# Shaping a nanobody against a NIPSNAP family protein

The target is a NIPSNAP family protein from Actinomycetes. Its site combines an aromatic-rich patch, built from helices and strands, with a border of arginines and glutamates.

Target sequence: MLTELRTYRCAPGRREEWLTLFHEVVLPFMASRGMVVVASYIDETDPDVHVWLRRFDDEAHRAKVHEAVYQDPTWKNEIVPRTKGLVVRERIEVRRLVPTSGSPLR

Starting nanobody (VHH): QVQLVETGGGLVQPGGSLKLSCAASGSLFSLLSFGWYRQAPGKQRELVATMYGNYSTESEDSVKGRFTISRDNAKNTVYLQMNSLKPEDTAVYYCNAEEKFLGDEKYWGQGTQVTVSS

Predicted structure:
């Protein structure tokens, strides 16, 4: 199991707009192509921060899911353009995680 | 499209230092996460150090405290400072970049050889 903890900083005042797009469009599309999104959170005090986790079986599985999602014309031509200006992309942080042997969530 | 070019490798004696550079060409350098990997003969490529976003760094336990990743956004360059080098650090070192938004694009350099030998 490979988990990515992804911390996004939205442009000021744009977090709710991003979350709407993410939950109504981005996440359902990714799920329809086999991506497993485990959780989605907002920071309790920072109004611009969205944190979410996605999970893969391994690097080979990650590559397969990435191709299925990101090479799809709907993703490239319809979804990606709608994301412009919502997230400050250079401020994104990603951590790659593996479960401990006793982790309740695998 | 991003192209990555590693430089700074070479032959060094045990206990020595090297600074590797990874020059990134193309637009949108600030939109990439960077890492350094290495591959010794007969071994799989392994992570050495990463810079997640602009601030988070992580190093493999075998190089912790000796290797430091950094970046210079004005020069579109990522560095690996390698100190207290040991023969087991001998490998080809690769720069890697991944687009930060969703991870939908990945780039690799051609590598630079580091040889630690007396």
């Amino acid at each position: 199991m490979l988990t990515e903890l992804r911390t996004y900083r939205c442009a000021p005042g744009r977090r709710e707009e991003w979350l709407t797009l993410f939950h109504e469009v981005v996440l359902p599309f990714m799920a329809s192509r086999g991506m497993v999104v485990v959780a989605s959170y907002i920071d309790e005090t920072d109004p611009d921060v969205h944190v979410w986790l996605r999970r893969f079986d391994d690097e080979a599985h990650r590559a397969k899911v990435h191709e299925a999602v990101y090479q799809d014309p709907t993703w490239k031509n319809e979804i990606v353009p709608r994301t412009k200006g919502l997230v400050v992309r250079e401020r994104i942080e990603v951590r790659r995680l593996v479960p401990t042997s006793g982790s309740p969530l695998r | 499209q991003v192209q990555l070019v590693e430089t700074g490798g070479g032959l060094v004696q045990p206990g020595g230092s090297l600074k590797l550079s990874c020059a990134a060409s193309g637009s949108l350098f600030s939109l990439l996460s960077f890492g350094w990997y290495r591959q010794a003969p007969g071994k799989q490529r392994e992570l050495v150090a990463t810079m997640y976003g602009n601030y988070s760094t992580e190093s493999e336990d075998s190089v912790k405290g000796r290797f430091t990743i950094s970046r210079d956004n004005a020069k579109n360059t990522v560095y690996l400072q390698m100190n207290s080098l040991k023969p087991e650090d001998t490998a080809v070192y690769y720069c890697n970049a991944e687009e930060k938004f969703l991870g939908d694009e990945k780039y690799w350099g051609q590598g630079t050889q580091v040889t630690v030998s007396s």

Every structure and binding effect here is computed, and none is measured. Numbering runs sequentially along each chain, not by an antibody scheme, and residues belong to the binder unless called the target's.

Of the three binding loops, CDR3 starts with the broadest contact: Phe101 and Leu102 lie against target aromatics, while Glu98 and Glu99 form salt bridges with target Arg62 and Arg89. Each mutant is built on the incumbent, the best design so far, and only an improvement is carried forward.

## p.Ser56Leu + p.Glu98His + p.Phe101Val

What happens with leucine in CDR2, plus histidine and valine in CDR3?

Prediction: The mutant is expected to destabilize the complex, and it has no reliable pose. It gives up the acid paired with target Arg62 and the ring lying against target Tyr8, Trp18 and Ile92. Either loss could matter; Ser56 only grazes target Arg95.

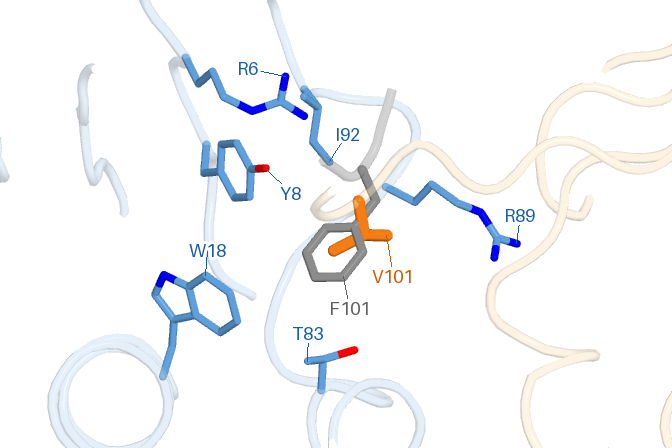
The p.Phe101Val site, with the old side chain gray, the new one orange, and target residues including Tyr8, Trp18 and Ile92 blue. Throughout, dashed lines are the polar contacts of just the one model drawn; the text goes by what most predictions agree on, which may be fewer bonds.

## p.Leu31Ile + p.Tyr52Phe + p.Leu102Ile

How does a conservative change in each loop fare?

Prediction: Together they are predicted to be harmful, leaving the pose uncertain. In the incumbent, Leu31 meets target Arg89, Tyr52 meets target Val94, and the Leu102 backbone hydrogen-bonds to target Tyr8, Arg54 and Tyr70. Isoleucine branches nearer the backbone and might disturb those bonds, though no change is isolated.

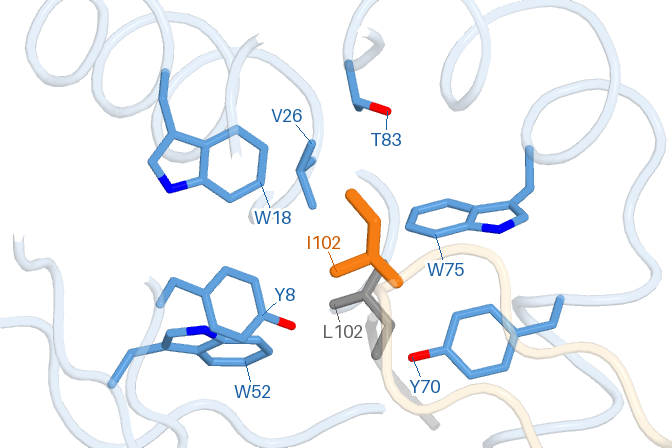
The p.Leu102Ile site among target Tyr8, Trp52, Tyr70 and Trp75.

## p.Gly53Ala + p.Asn54Gly + p.Lys100Arg

What if CDR2's glycine shifts along one place while Lys100 becomes arginine?

Prediction: This set is modelled to destabilize the complex, with no dependable placement. Gly53 and Asn54 skim target Glu93, and Lys100 rests on target Ile92. Moving a glycine alters where a loop bends easily, which may contribute.

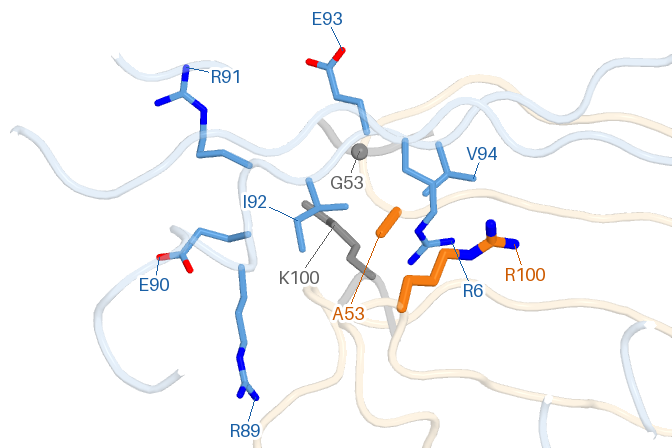
The p.Lys100Arg and p.Gly53Ala sites with target Arg6, Ile92 and Glu93.

## p.Leu31Gln + p.Leu102Ser

What comes of making two interface leucines polar?

Prediction: The pair is predicted to stabilize the complex and becomes the incumbent. Gln31 stays against target Arg89 and Glu90, plausible company for an amide. Ser102 loses contact with target Tyr8, Trp52 and Arg54. Elsewhere, Tyr55 settles against target Arg95, while Lys100 and Asp104 gain hydrogen bonds to target Ile92 and Gln71, respectively. These gains may outweigh the losses.

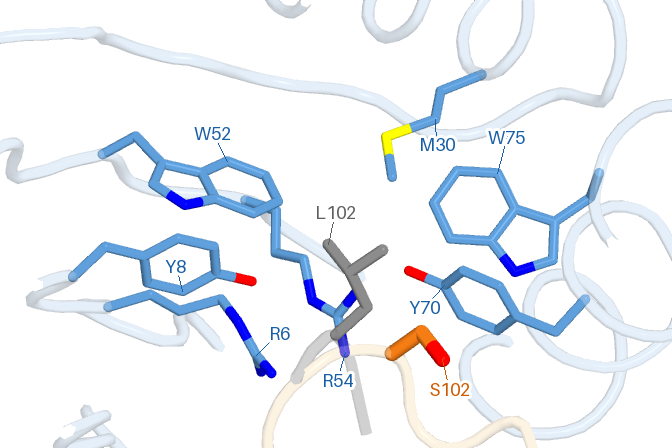
The p.Leu102Ser site with target Tyr8, Trp52, Arg54, Tyr70 and Trp75.

## p.Lys100Arg

What does arginine at this CDR3 position do alone?

Prediction: It is computed to be harmless, with no gain, so lysine stays. Arginine keeps the bonds to target Arg6 and Ile92 and adds one to the backbone of target Glu90. An extra hydrogen bond need not improve a design.

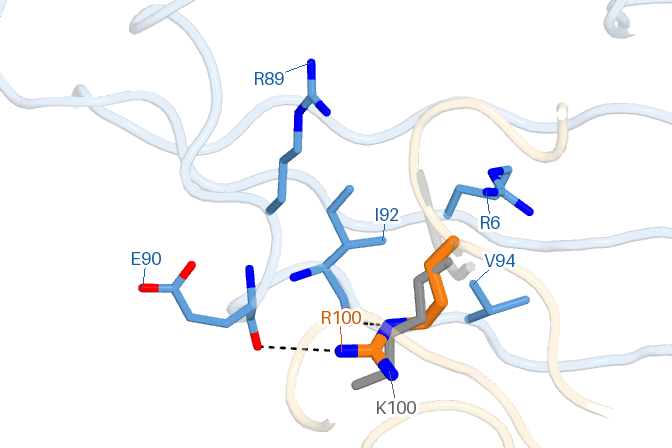
The p.Lys100Arg site beside target Arg6, Glu90 and Ile92.

## p.Glu99Gln + p.Phe101Asp

What if CDR3 loses an acid at 99 and gains one at 101?

Prediction: The mutant is expected to destabilize the complex severely, and no trustworthy pose emerges. Glu99 now hardly reaches target Arg89, whereas Phe101 nestles among target Tyr8, Trp18, Val87 and Ile92. Burying a charge there is the likelier cost.

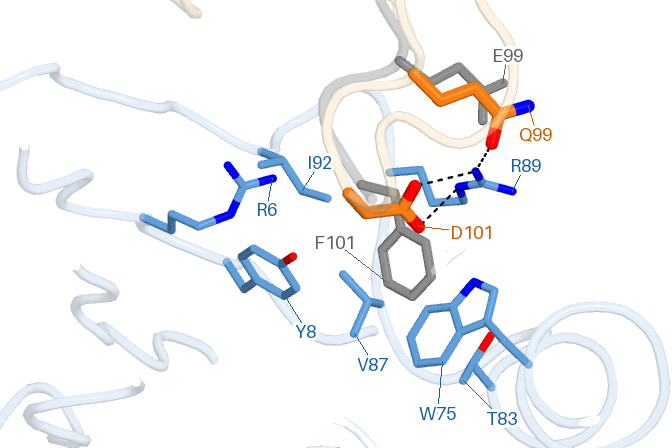
The p.Phe101Asp and p.Glu99Gln sites with target Tyr8, Arg89 and Ile92.

## p.Tyr55Glu + p.Phe101Gln + p.Lys106Leu

How about neutral glutamine at 101, with glutamate at 55 and leucine at 106?

Prediction: These changes are predicted to be very harmful, and the pose is unresolved. Removing Lys106 should ease repulsion from target Arg62, but the Phe101 ring goes too, as does the Tyr55 ring against target Arg95. Lost packing may dominate.

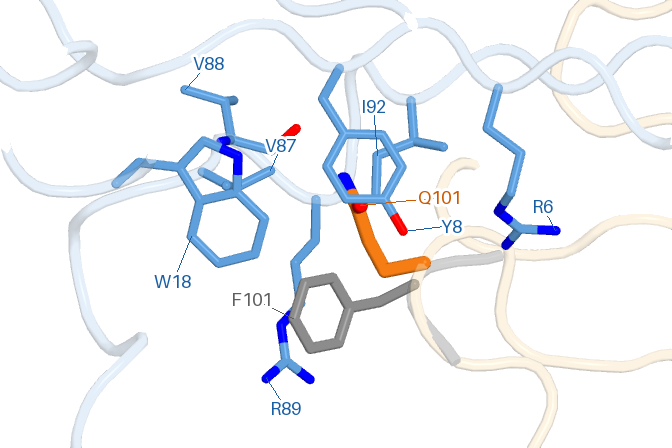
The p.Phe101Gln change overlaid on the incumbent's pose, with target Tyr8, Trp18 and Ile92.

## p.Gly53Asp

What follows when this CDR2 glycine acquires an acidic side chain?

Prediction: Aspartate is modelled to destabilize the complex greatly, with no convincing placement. Gly53 brushes a target strand at Glu93 and Val94. In this version of the loop, aspartate may lack room or face the target's acid unfavorably.

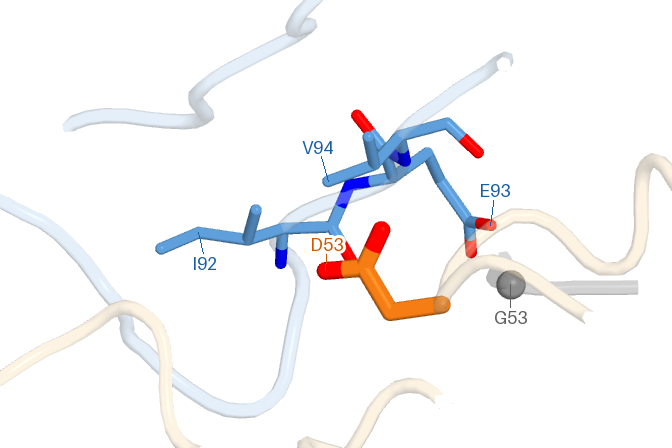
The p.Gly53Asp change overlaid on the incumbent's pose, with target Ile92, Glu93 and Val94.

## p.Ser30Asn + p.Phe101Ile

What about isoleucine at 101, alongside asparagine in CDR1?

Prediction: The pair is predicted to be very harmful and cannot be placed reliably. Ser30 only skims target Glu90. Isoleucine is hydrophobic, but may be a poor substitute for a flat ring against target Tyr8 and Trp18.

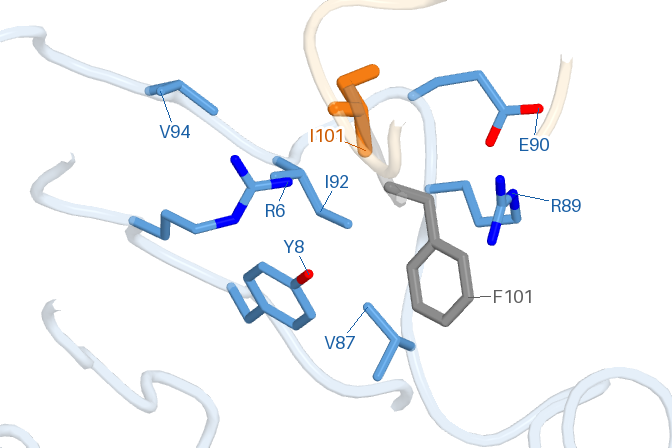
The p.Phe101Ile site with target Tyr8, Val87 and Ile92.

## p.Ser30Arg

Does a positive charge in CDR1 matter?

Prediction: Its expected effect is neutral, and the incumbent stands. Like serine, arginine scarcely reaches target Glu90, so the opposite charges form no salt bridge.

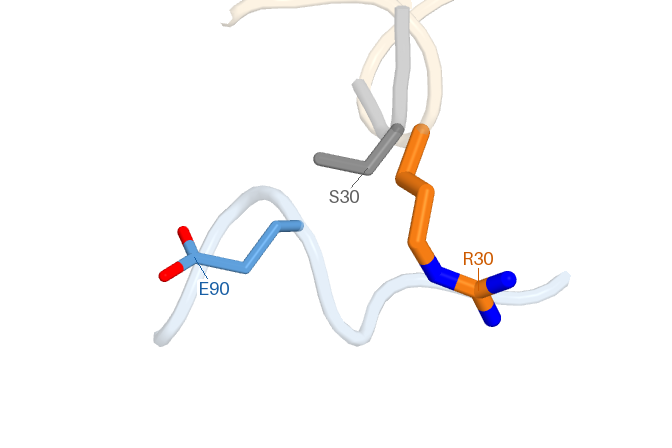
The p.Ser30Arg site near target Glu90.

## p.Ser30Asn

And what does asparagine do there alone?

Prediction: It is predicted to be harmless but is not kept. Contact with target Glu90 remains marginal. This points to p.Phe101Ile as the damaging member of the earlier pair.

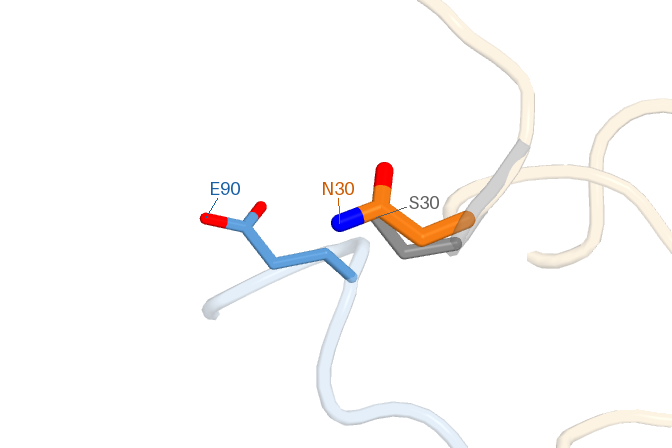
The p.Ser30Asn site near target Glu90.

## p.Tyr55Arg + p.Asp104Gly

What results from arginine in CDR2 and glycine in CDR3?

Prediction: Computed stability is about unchanged, so neither is adopted. Arg55 replaces packing against target Arg95 with a nearby like charge. Gly104 loses contact with target Tyr70 but keeps the backbone bond to target Gln71. The contacts do not explain this tolerance.

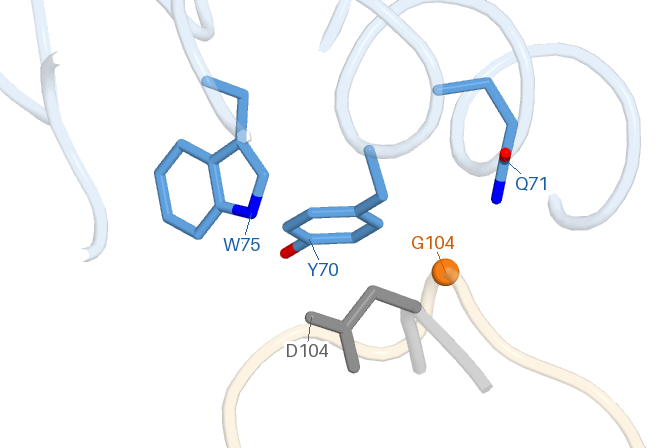
The p.Asp104Gly site with target Tyr70, Gln71 and Trp75.

## p.Tyr52Ile + p.Gly103Ala + p.Lys106Phe

How do three more hydrophobic residues across CDR2 and CDR3 fare?

Prediction: They are expected to destabilize the complex sharply, leaving no clear pose. Isoleucine cannot reproduce Tyr52's hydrogen bonds to target Arg62 and Arg96, and Ala103 may crowd target His66 and Tyr70. Either could outweigh removing Lys106's charge near target Arg62.

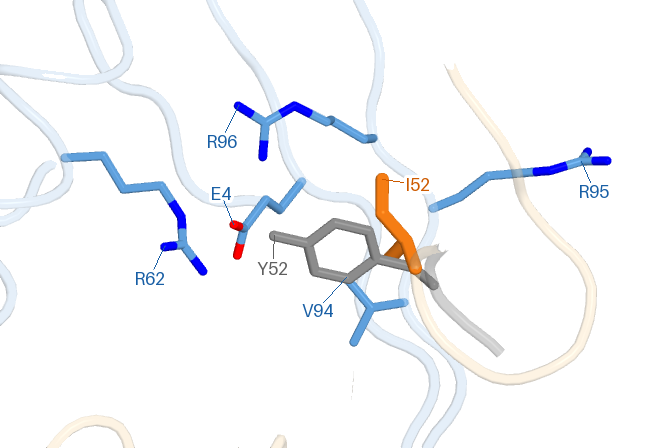
The p.Tyr52Ile change overlaid on the incumbent's pose, with target Arg62, Val94 and Arg96.

## p.Ser30Lys + p.Tyr55Gly

What if CDR1 gains lysine while CDR2 trades tyrosine for glycine?

Prediction: The mutant is predicted to be harmful, and its placement is doubtful. Since position 30 tolerates arginine and asparagine, suspicion falls on Gly55, which removes the ring against target Arg95 and may loosen this loop.

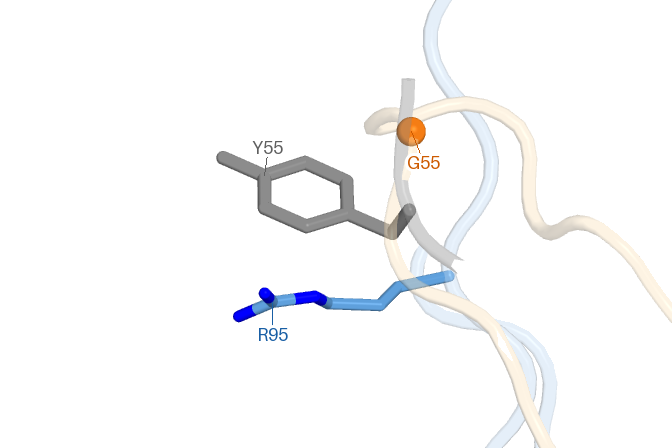
The p.Tyr55Gly change overlaid on the incumbent's pose, with target Arg95.

## p.Tyr52Phe + p.Thr57Ala

What is the effect of removing two CDR2 hydroxyls?

Prediction: The pair is modelled as harmless, without displacing the incumbent. Phe52 loses the hydrogen bonds but still lies against target Val94 and Arg96, and Ala57 gives up a faint contact with the latter. Here the ring seems to matter more than its hydroxyl.

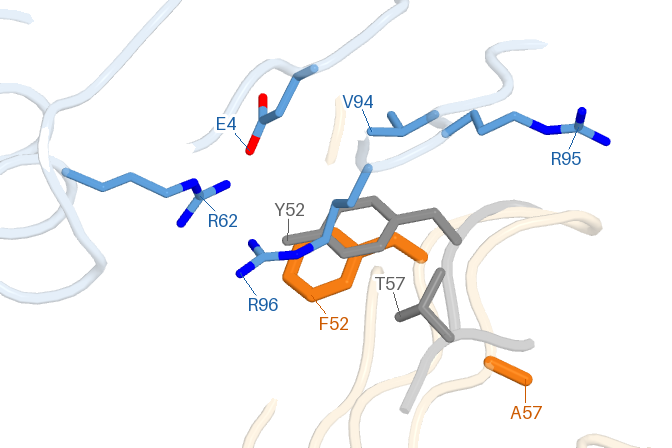
The p.Tyr52Phe and p.Thr57Ala sites with target Arg62, Val94 and Arg96.

## p.Gly53Asp + p.Tyr55Gly

What do these two CDR2 changes do together?

Prediction: They are predicted to stabilize the complex greatly, and both are carried forward. Asp53 now presses against target Glu93 and Val94, hydrogen-bonding to the valine's backbone through both its own backbone and its side chain. Gly55 lets go of target Arg95, but Tyr52 and Asn54 take up that contact, and Tyr52 also reaches target Glu4.

Aspartate alone is very harmful in the same background, so its effect depends on Gly55. Perhaps glycine frees the loop to align with the target strand.

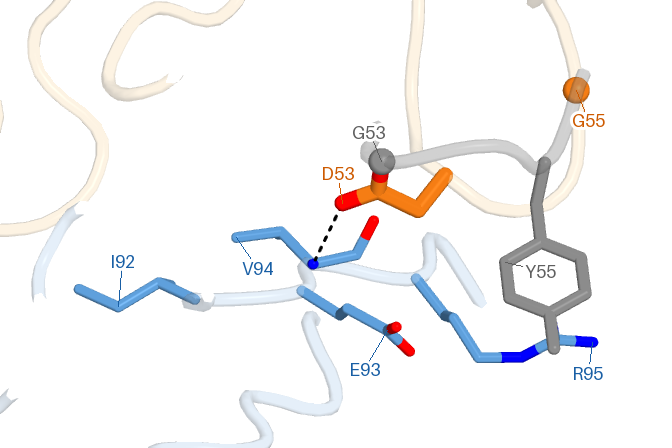
The p.Gly53Asp and p.Tyr55Gly sites along target Glu93, Val94 and Arg95.

## p.Tyr52Phe + p.Gly103Val

How does Phe52 fare now, paired with valine in CDR3?

Prediction: This mutant is expected to be very harmful, with no credible pose. Valine may crowd target His66 and Tyr70 or restrict the loop. Yet Tyr52 now hydrogen-bonds to target Glu4 and Arg96, so its hydroxyl may no longer be dispensable.

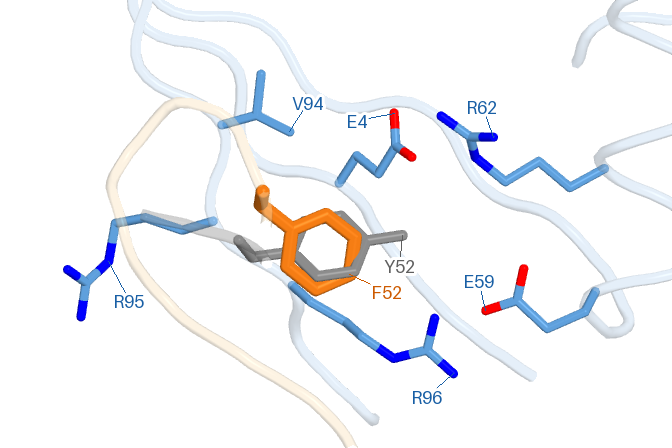
The p.Tyr52Phe change overlaid on the incumbent's pose, with target Glu4, Val94 and Arg96.

## p.Thr57Ile + p.Ser102Leu + p.Lys106Arg

What if leucine returns to 102, with isoleucine at 57 and arginine at 106?

Prediction: The set is predicted to be helpful and becomes the incumbent. Leu102 regains backbone bonds to target Tyr8, Arg54 and Tyr70 and fits against target Trp52 and Trp75, while Asp104 gains a bond to that Trp75. Ile57 stays against target Arg96, and Arg106 grazes target Ala63. Refilling the aromatic patch is a plausible cause, though not isolated.

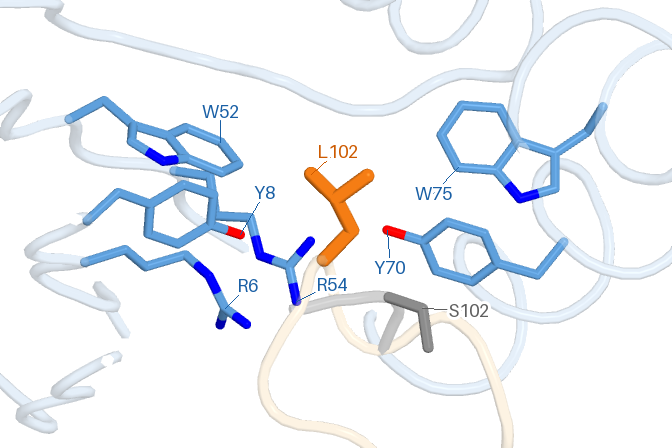
The p.Ser102Leu site, with the old binder overlaid on the new pose, among target Tyr8, Trp52, Arg54 and Tyr70.

## p.Leu102Phe

What does a larger, aromatic side chain do at this CDR3 position?

Prediction: Phenylalanine is computed to stabilize the complex and is kept. It retains leucine's contacts, reaches target Trp18, Phe22, Val26 and Met30, and adds a backbone bond to target His66. Asp104 gains contact with target Tyr70, while Glu99 loses a salt bridge with target Arg89. Fuller hydrophobic packing probably outweighs that loss.

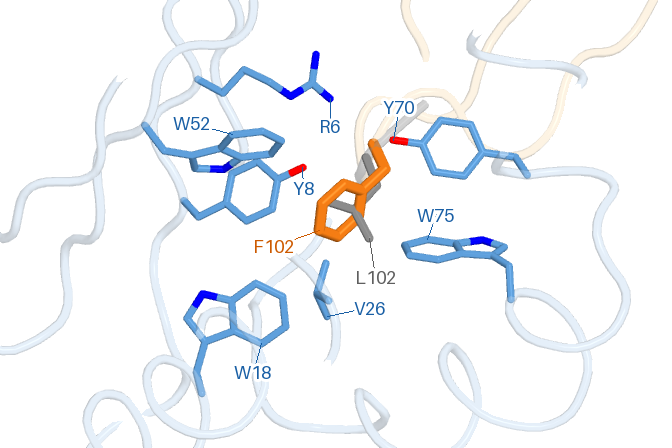
The p.Leu102Phe site among target Tyr8, Trp18, Val26, Trp52 and Tyr70.

## What does this target want from a binder?

The best design carries p.Leu31Gln + p.Gly53Asp + p.Tyr55Gly + p.Thr57Ile + p.Leu102Phe + p.Lys106Arg. It is predicted to form a far more stable complex than the start, with a confidently modelled interface.

Final sequence: QVQLVETGGGLVQPGGSLKLSCAASGSLFSQLSFGWYRQAPGKQRELVATMYDNGSIESEDSVKGRFTISRDNAKNTVYLQMNSLKPEDTAVYYCNAEEKFFGDERYWGQGTQVTVSS

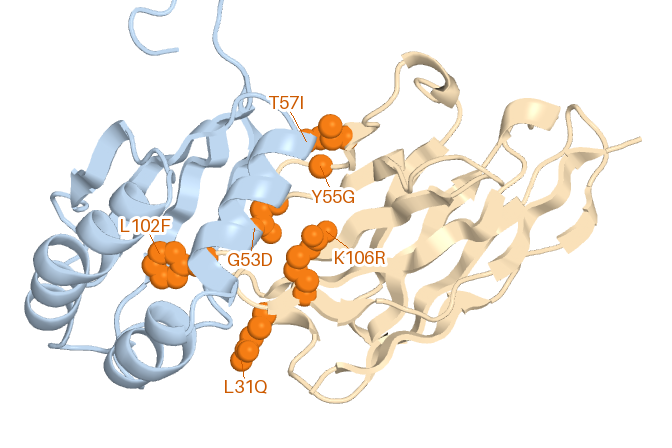
The whole final complex, with the target pale blue, the binder pale orange, and side chains that differ from the start as orange spheres.

The predictions favor aromatic rings at 101 and 102 to fill the target's hydrophobic patch. Position 102 is the more adaptable, since serine and leucine each appear in an improved mutant. Around them, Glu98 pairs with target Arg62, and either lysine or arginine serves at 100.

In CDR2, they favor an aromatic residue at 52, with tyrosine the safer choice, and Asp53 together with Gly55 to engage the target strand at Val94. Position 30 accepts some polar changes without benefit.

They argue against Asp53 while Tyr55 remains, and against replacing Phe101 with aliphatic, polar or acidic residues. Enlarging Gly103 also looks risky, although that evidence comes only from combined changes.